# Interface mutations in a minibinder against a DUF4279 protein

The target is a DUF4279 domain-containing protein from Cryptosporangium.

Target sequence: MDQPINVTWTQRAYLSFSRQGDHGDPPYTPSQLDEMAFDPDQITELVGLMPTRSWRRGDPSPHRNGAATRNFANWSYELPPQDTPYSEPVLVALLDAVAPVADGIRNACQTLGLQVHMTLVIEAHGYRDEGESIVSSAAISYSTRTIQRLAELGASLDHDQYYDIS

Starting minibinder sequence: MLPKKARVPISRGRTIEVPSDIDDVVEEYEGIYAEKEKSTDSDGKEYYEVKFYRDSTKYPFAEARLAILDD

Folding the sequences together gives this model.
Amino acid sequence: MDQPINVTWTQRAYLSFSRQGDHGDPPYTPSQLDEMAFDPDQITELVGLMPTRSWRRGDPSPHRNGAATRNFANWSYELPPQDTPYSEPVLVALLDAVAPVADGIRNACQTLGLQVHMTLVIEAHGYRDEGESIVSSAAISYSTRTIQRLAELGASLDHDQYYDIS
Amino acid sequence: MLPKKARVPISRGRTIEVPSDIDDVVEEYEGIYAEKEKSTDSDGKEYYEVKFYRDSTKYPFAEARLAILDD
Repeated sequence: MDQPINVTWTQRAYLSFSRQGDHGDPPYTPSQLDEMAFDPDQITELVGLMPTRSWRRGDPSPHRNGAATRNFANWSYELPPQDTPYSEPVLVALLDAVAPVADGIRNACQTLGLQVHMTLVIEAHGYRDEGESIVSSAAISYSTRTIQRLAELGASLDHDQYYDIS
Repeated sequence: MLPKKARVPISRGRTIEVPSDIDDVVEEYEGIYAEKEKSTDSDGKEYYEVKFYRDSTKYPFAEARLAILDD
């Protein structure tokens, strides 16, 4: 009596800042970590947008029952997830949400020496059928205009893709 | 022969390297950490399973099997 379940997708996007400097691959020295640190409240002030998550280097981390501390500062603004195979609308929603503060974002990057990134988290939800895994990738495509909007903001784009088979 | 170090490419052209002697979760890059667990193959030989996670999701984005150095 079982009906086959369909593959589904959950996608979400967030904007974040980092201060990378000229540092290469990890691990980093304490001096390098200090140089990469920033005050997220300065970002909030310059951008005019409240983050959804933020912390400073040295803040408690949830790892090791709170015994660990954050090596890196964070300022991020994340939209609610969407159930969709199409990546472009998810990215466009974030671009639209931050468009009113685009000048503030560019000013924060210039003033504080930051890079700005957009990250799209893509979860493809599949299933097992008679020992086979059934899943489908998201439809990842961006128009020329969307690519231009990222570039005008000065933002890089990261994809963080997962296949969740249950 | 299993490697003694895990090497994992991450965004923006970076690579994380985790040796087999790591005992704990370590944040090697912004919001990325590794968890190590001992496991056993079908021949009874022990190895470390290392999973790499981002803060933002419960799924590992990378996995590695490492040789146990004390062997």

All structures here are modeled, and every effect on binding is a prediction rather than a measurement.

## Binder strand 3 and the loop facing target His117

The first step puts leucine in place of binder Glu28, a strand 3 residue that only grazes target Pro26, Pro27, Tyr28 and Phe72. The mutation is expected to enhance affinity, and this design becomes the incumbent, the best so far and the basis for further mutations. Leucine touches the same residues just as lightly, although elsewhere binder Glu35 now lies against target His63. A nonpolar side chain may suit these proline and aromatic rings better than a carboxylate does.

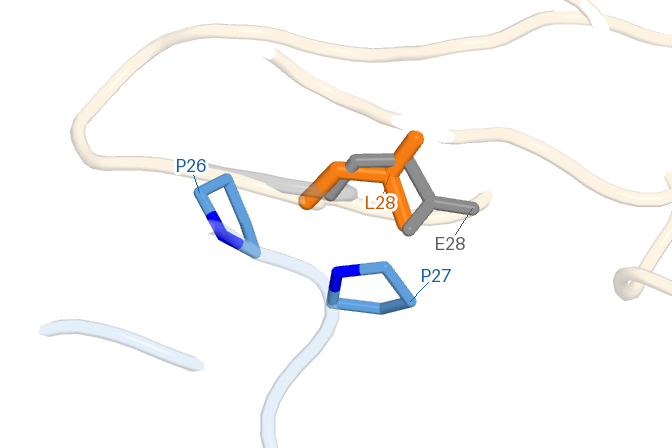
Leucine (orange) in place of binder Glu28 (gray), with target Pro26 and Pro27 in blue. Each close-up shows one of several predicted models, with close polar atoms joined by dashes; the text counts only contacts that most of the models share.

Next comes asparagine in place of binder Arg12, a loop residue that rests on target His117, hydrogen-bonds to it and forms a salt bridge with target Asp158. This is expected to reduce affinity, so arginine stays. Asparagine merely brushes target Gln20, His117 and Ser156, and probably lacks both the reach and the charge that this site favors.

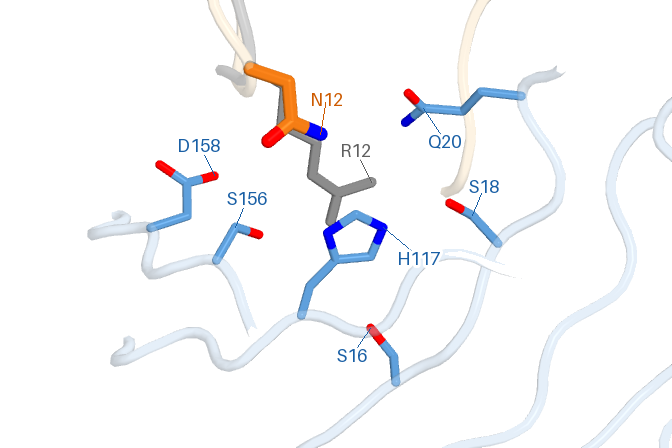
Asparagine in place of binder Arg12, near target Gln20, His117, Ser156 and Asp158.

## Around the target loop from Ser61 to Phe72

Asparagine in place of binder Arg12 is then combined with isoleucine in place of Glu30 and aspartate in place of Glu35. In the incumbent, Arg12 engages target His117 and Asp158, and Glu30 lies against target Phe72. Glu35 contacts target His63 and Arg64, with a hydrogen bond to the first and a salt bridge to the second. Reduced affinity is expected, and the set is dropped. Ile30 keeps the Phe72 contact and Asp35 keeps both polar bonds, with less packing, while Asn12 has no stable partner. Losing the arginine is a plausible cause, though the other mutations may contribute.

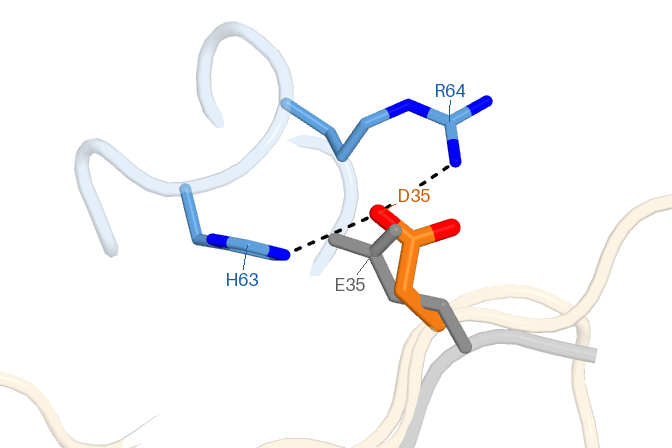
Aspartate in place of binder Glu35, beside target His63 and Arg64.

Binder Asp55, in a loop, forms a salt bridge with target Arg70. Asparagine in place of Asp55 is expected to leave affinity about the same, and the incumbent stands. The amide gives up the salt bridge and only skims target Tyr14, suggesting that this ion pair adds little net stability.

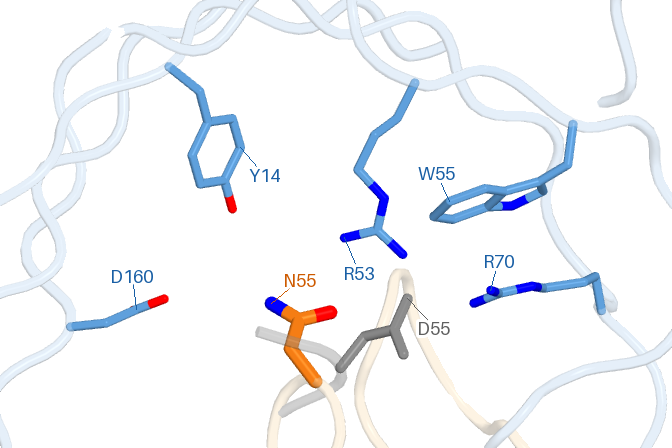
Asparagine in place of binder Asp55, with target Tyr14, Trp55 and Arg70.

The next mutation is tryptophan in place of binder Tyr33, a strand 4 residue that hydrogen-bonds to target Ser61 and Arg70 and sits against Ser61 and His63. It is expected to enhance affinity and is carried forward. The indole forgoes those hydrogen bonds but spreads across target Ser61, Ala68 and Arg70, while binder Glu27 gains a hydrogen bond to the backbone of target Phe72. Broad aromatic coverage of this loop seems to be worth more than the tyrosine hydroxyl.

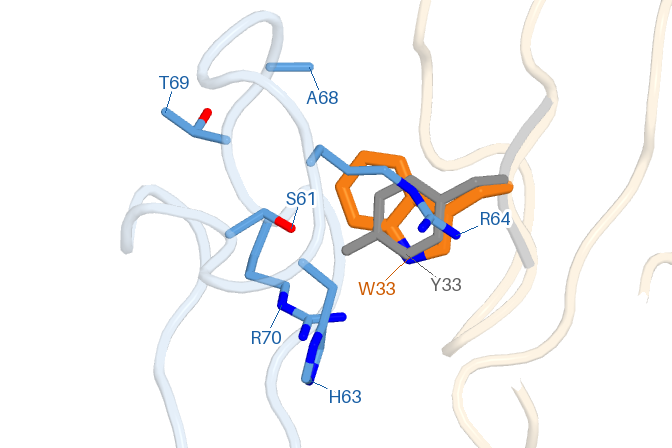
Tryptophan in place of binder Tyr33, among target Ser61, His63, Ala68 and Arg70.

Three binder mutations follow together: valine in place of Ile16, glutamate in place of Trp33 and methionine in place of Asp55. Ile16 touches target Pro26, Trp33 covers target Ser61, Ala68 and Arg70, and Asp55 pairs with that same arginine. The combination is expected to reduce affinity sharply and is discarded. Val16 still meets Pro26, Glu33 hydrogen-bonds to target Ser61 and His63 and pairs with Arg70, and Met55 lies against target Tyr14 and Trp55. The new polar bonds may be poor compensation for the indole surface, but this step cannot assign the loss to one mutation.

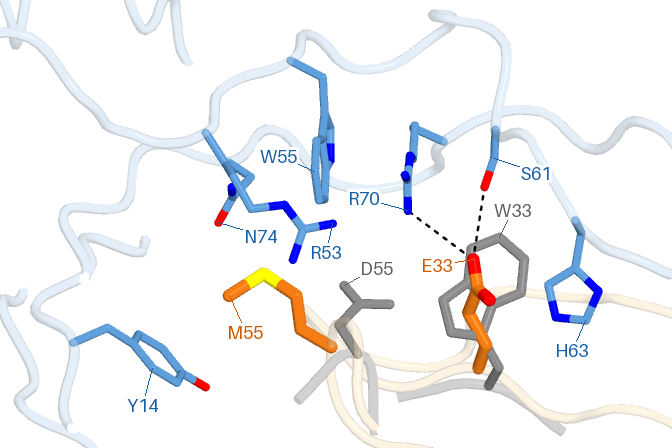
Glutamate in place of binder Trp33 and methionine in place of Asp55, with target Tyr14, Trp55, Ser61, His63 and Arg70.

## The target strands and the interface rim

This step joins asparagine in place of binder Arg12, glutamate in place of Val25 and aspartate in place of Ser56. The arginine holds target His117 and Asp158, and the valine touches target Arg64 and Ala68. The serine contacts target Val121, hydrogen-bonds to target Asp160 and Tyr162, and bonds through its backbone to the target's own Arg12. Together the mutations are expected to reduce affinity, and none is kept. Asn12 again makes only glancing contact, Glu25 meets target His63 and Ala68, and Asp56 forms a salt bridge with target Arg12. Binder Tyr59 also loses its packing against target Tyr162 and its hydrogen bond to Asp164. The missing binder arginine is once more a likely contributor.

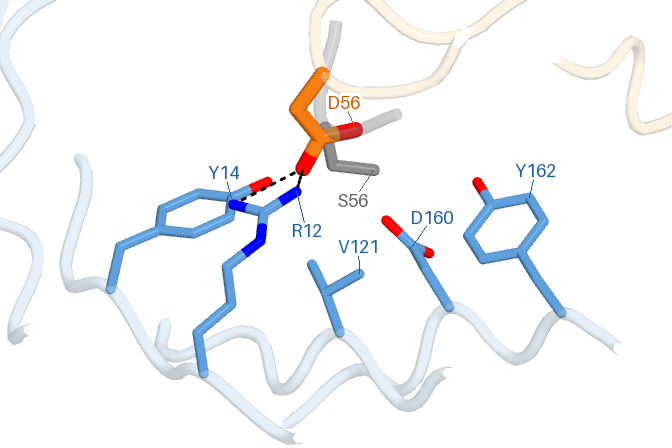
Aspartate in place of binder Ser56 within the triple mutant, with target Arg12, Val121, Asp160 and Tyr162.

Aspartate in place of binder Ser56 is next tried alone, at the site bounded by target Arg12, Val121, Asp160 and Tyr162. No appreciable change in affinity is expected, and serine remains. Aspartate preserves the contacts with target Arg12, Val121 and Tyr162, but trades the hydrogen bond to Asp160 for a close approach of like charges, which the nearby target arginine may offset. This mutation alone therefore does not explain the preceding result.

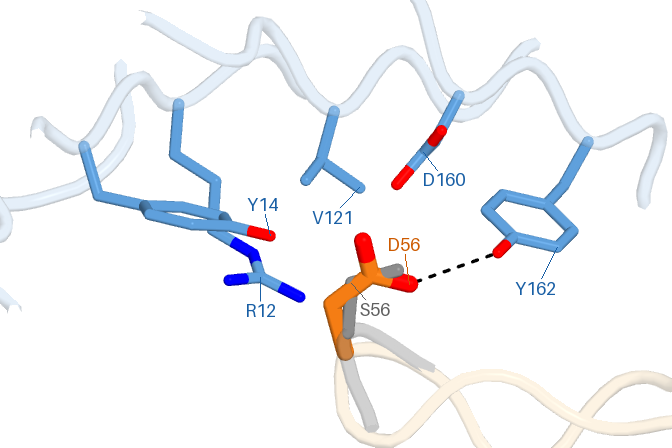
Aspartate in place of binder Ser56 as a single mutation, with target Arg12, Val121, Asp160 and Tyr162.

On strand 2, binder Ile16 leans on target Pro26. Valine in place of Ile16 is expected to have little effect on affinity and is not adopted. Valine still reaches the proline, as binder Ile10 now does, while the backbone hydrogen bond between binder Glu17 and that proline disappears. The large loss in the earlier set containing Val16 thus more likely involves binder position 33 or 55.

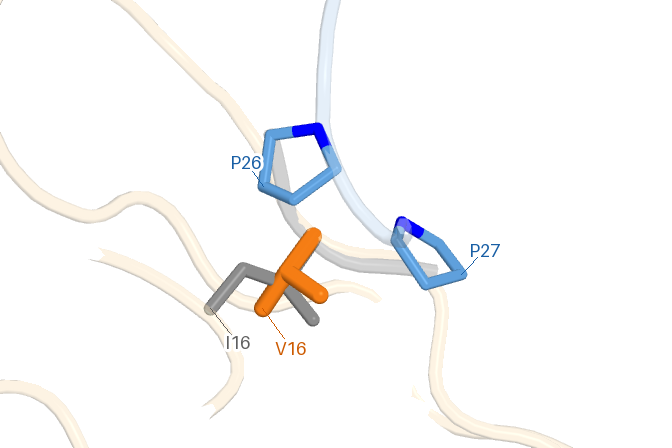
Valine in place of binder Ile16, next to target Pro26 and Pro27.

Asparagine in place of binder Asp71 alters the C-terminal residue, which has no lasting contact with the target. Affinity is expected to hold steady, and the incumbent is retained. Asparagine finds no partner either, so the side-chain charge here probably matters little.

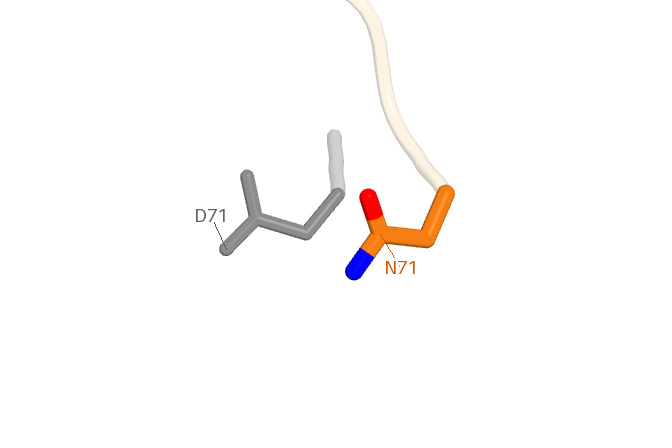
Asparagine in place of binder Asp71, with no target residue near enough to show.

Alanine in place of binder Val25 shortens a strand 3 side chain that touches target Arg64 and Ala68. Expected affinity is essentially unchanged, so valine stays. Alanine retains only the Arg64 contact, which suggests that the extra methyl groups of valine contribute little.

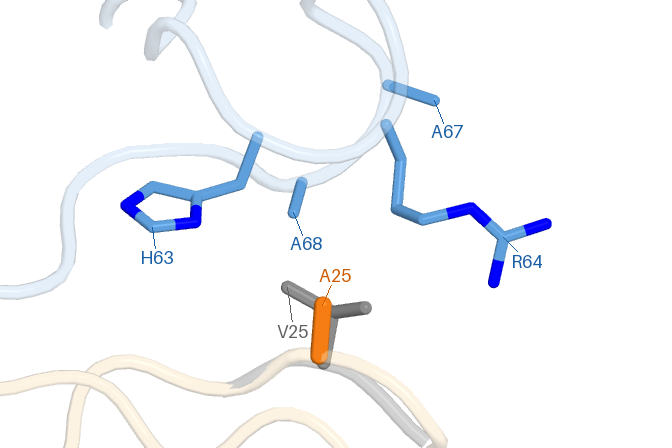
Alanine in place of binder Val25, near target His63, Arg64, Ala67 and Ala68.

Another step introduces proline in place of binder Glu30, serine in place of Thr57 and lysine in place of Tyr59, all in loops. Glu30 rests on target Phe72, Thr57 on target Glu123 and Tyr162, and Tyr59 on target Tyr162 and Asp164, with a hydrogen bond to the latter. The set is expected to enhance affinity, and all three enter the incumbent. Pro30 keeps the contact with Phe72, Ser57 with Tyr162, and Lys59 with Tyr162 and Asp164, though without the hydrogen bond. Proline may stiffen its loop, and lysine may complement the acidic surface even though no salt bridge is modeled. The contacts do not clearly explain the gain, and no single mutation can be credited.

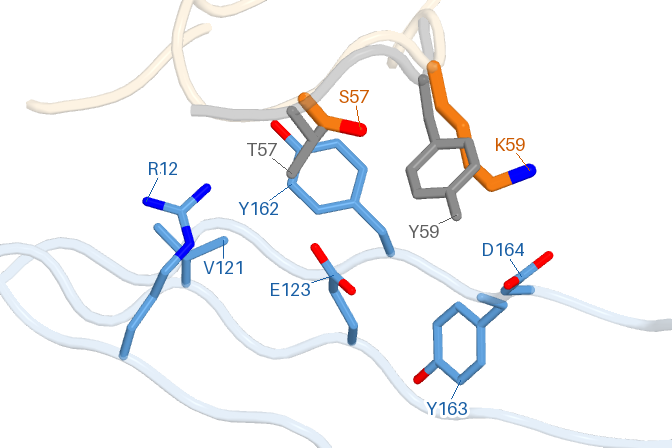
Lysine in place of binder Tyr59 and serine in place of Thr57, with target Glu123, Tyr162 and Asp164.

## Binder strands 3 and 5

Lysine in place of binder Tyr53 changes a strand 5 residue with no persistent target contact in the incumbent. The mutation is expected to be neutral for affinity and is set aside. Lysine does not engage the target either, which probably accounts for the tolerance.

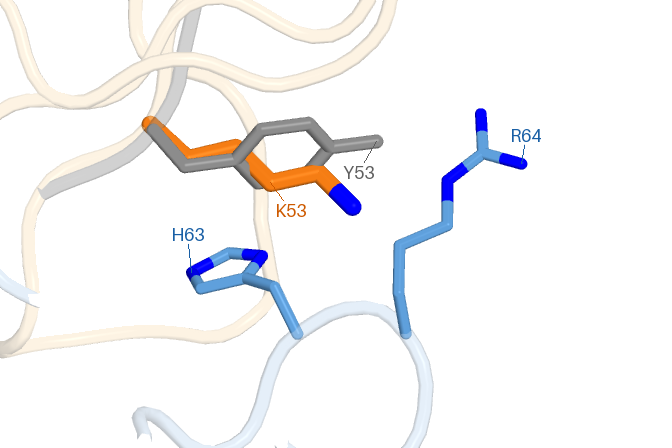
Lysine in place of binder Tyr53, with target His63 and Arg64.

Tyrosine is then tried in place of binder Glu27. This strand 3 glutamate forms a salt bridge with target Arg70, lies against target Phe72 and hydrogen-bonds to target Asn71 through both backbone and side chain. A large reduction in affinity is expected, and glutamate is kept. Tyrosine touches target Ser61, Thr69, Arg70, Asn71 and Phe72 and hydrogen-bonds to Ser61, yet it loses the salt bridge and the side-chain bond to the Asn71 backbone. Binder Arg14 also lets go of target Gln20 and His23. The added packing apparently cannot replace the carboxylate's specific bonds, and the bulky ring may shift how the binder sits.

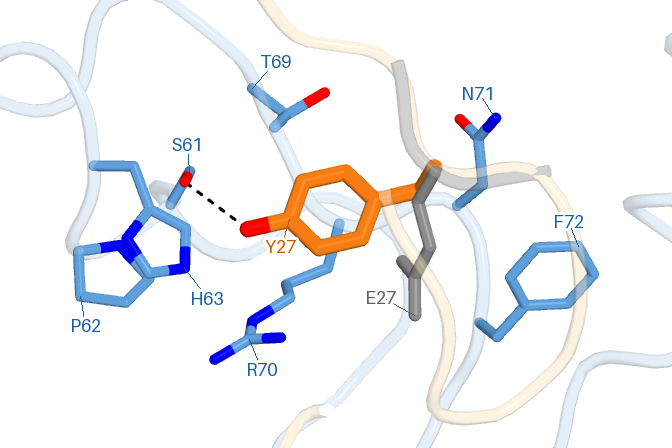
Tyrosine in place of binder Glu27, among target Ser61, Thr69, Arg70, Asn71 and Phe72.

The next combination is arginine in place of binder Ser11, tryptophan in place of Tyr29 and glutamate in place of Arg54. Ser11 scarcely reaches target Asp158, while Tyr29 hydrogen-bonds to target Gln20 and sits against target Pro26 and Tyr28. Arg54 forms a salt bridge with target Asp160 and a hydrogen bond to target Tyr162. These mutations are expected to reduce affinity and are not retained. Arg11 now pairs with Asp160, and Trp29 keeps the ring contacts without the hydrogen bond. Glu54 still bonds to Tyr162 but brings a negative charge close to Asp160. That repulsion is a plausible cause, although it is not isolated here.

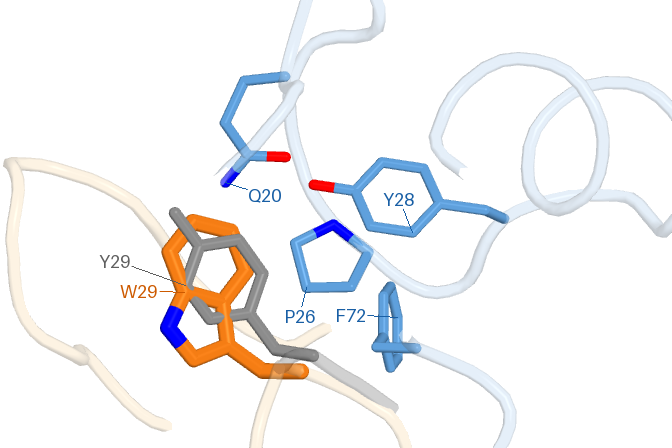
Tryptophan in place of binder Tyr29, with target Gln20, Pro26, Tyr28 and Phe72.

Leucine in place of binder Arg54 puts a nonpolar side chain where arginine engages target Asp160 and Tyr162. The mutation is expected to reduce affinity, leaving the incumbent as it is. Leucine touches Tyr162 but makes neither polar bond, and binder Ser56 loses its hydrogen bond to Asp160. Since leucine introduces no charge repulsion, the arginine's own polar network appears to be valuable.

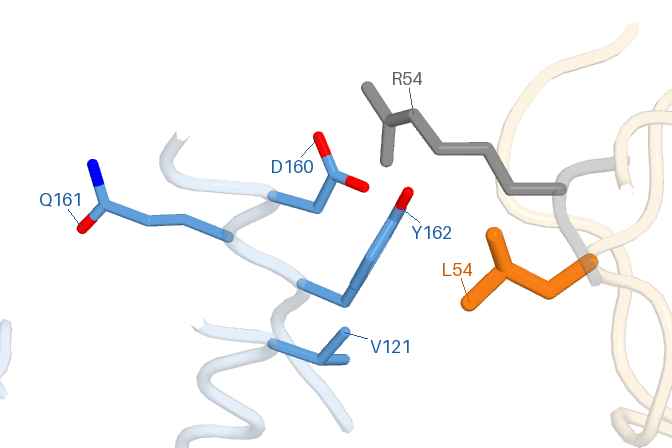
Leucine in place of binder Arg54, beside target Val121, Asp160, Gln161 and Tyr162.

## The interface as a whole

The best design carries leucine in place of Glu28, proline in place of Glu30, tryptophan in place of Tyr33, serine in place of Thr57 and lysine in place of Tyr59. Together these mutations are expected to enhance affinity greatly over the starting minibinder, and the interface is modeled with confidence.

Final minibinder sequence: MLPKKARVPISRGRTIEVPSDIDDVVELYPGIWAEKEKSTDSDGKEYYEVKFYRDSSKKPFAEARLAILDD

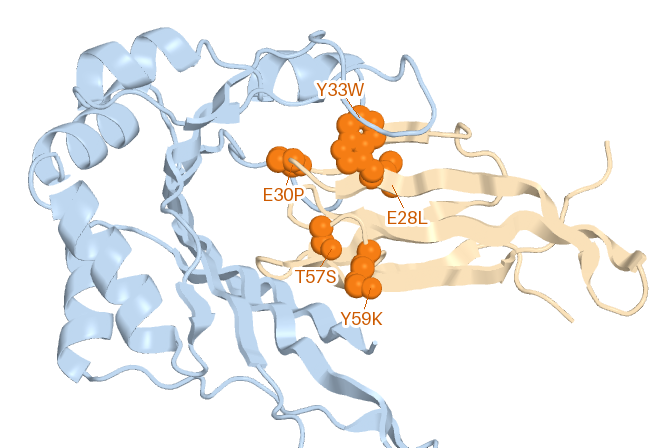
The whole final complex, with the target pale blue, the binder pale orange and the side chains that differ from the start shown as orange spheres.

The predictions favor a binder with three charged anchors: Arg12 against target His117 and Asp158, Glu27 against target Arg70 and Asn71, and Arg54 against target Asp160 and Tyr162. They also favor a broad aromatic side chain at binder position 33, covering the target loop around Ser61 and Arg70, and nonpolar leucine at position 28, near target Pro26 and Pro27. Binder Pro30, Ser57 and Lys59 are favored as a group, the first beside target Phe72 and the others beside target Tyr162. Binder Arg14, Thr15 and Tyr29 hold the target loop from Gln20 to Tyr28, although their individual contributions are untested.

The single mutations tried at binder positions 16, 25, 53, 55, 56 and 71 leave predicted affinity largely unchanged, so not every salt bridge or hydrogen bond is an anchor. The predictions disfavor a short neutral residue at position 12, a bulky aromatic at 27 and loss of the arginine at 54. Glutamate at position 33 or 54 also looks best avoided, though that evidence comes only from combined mutations.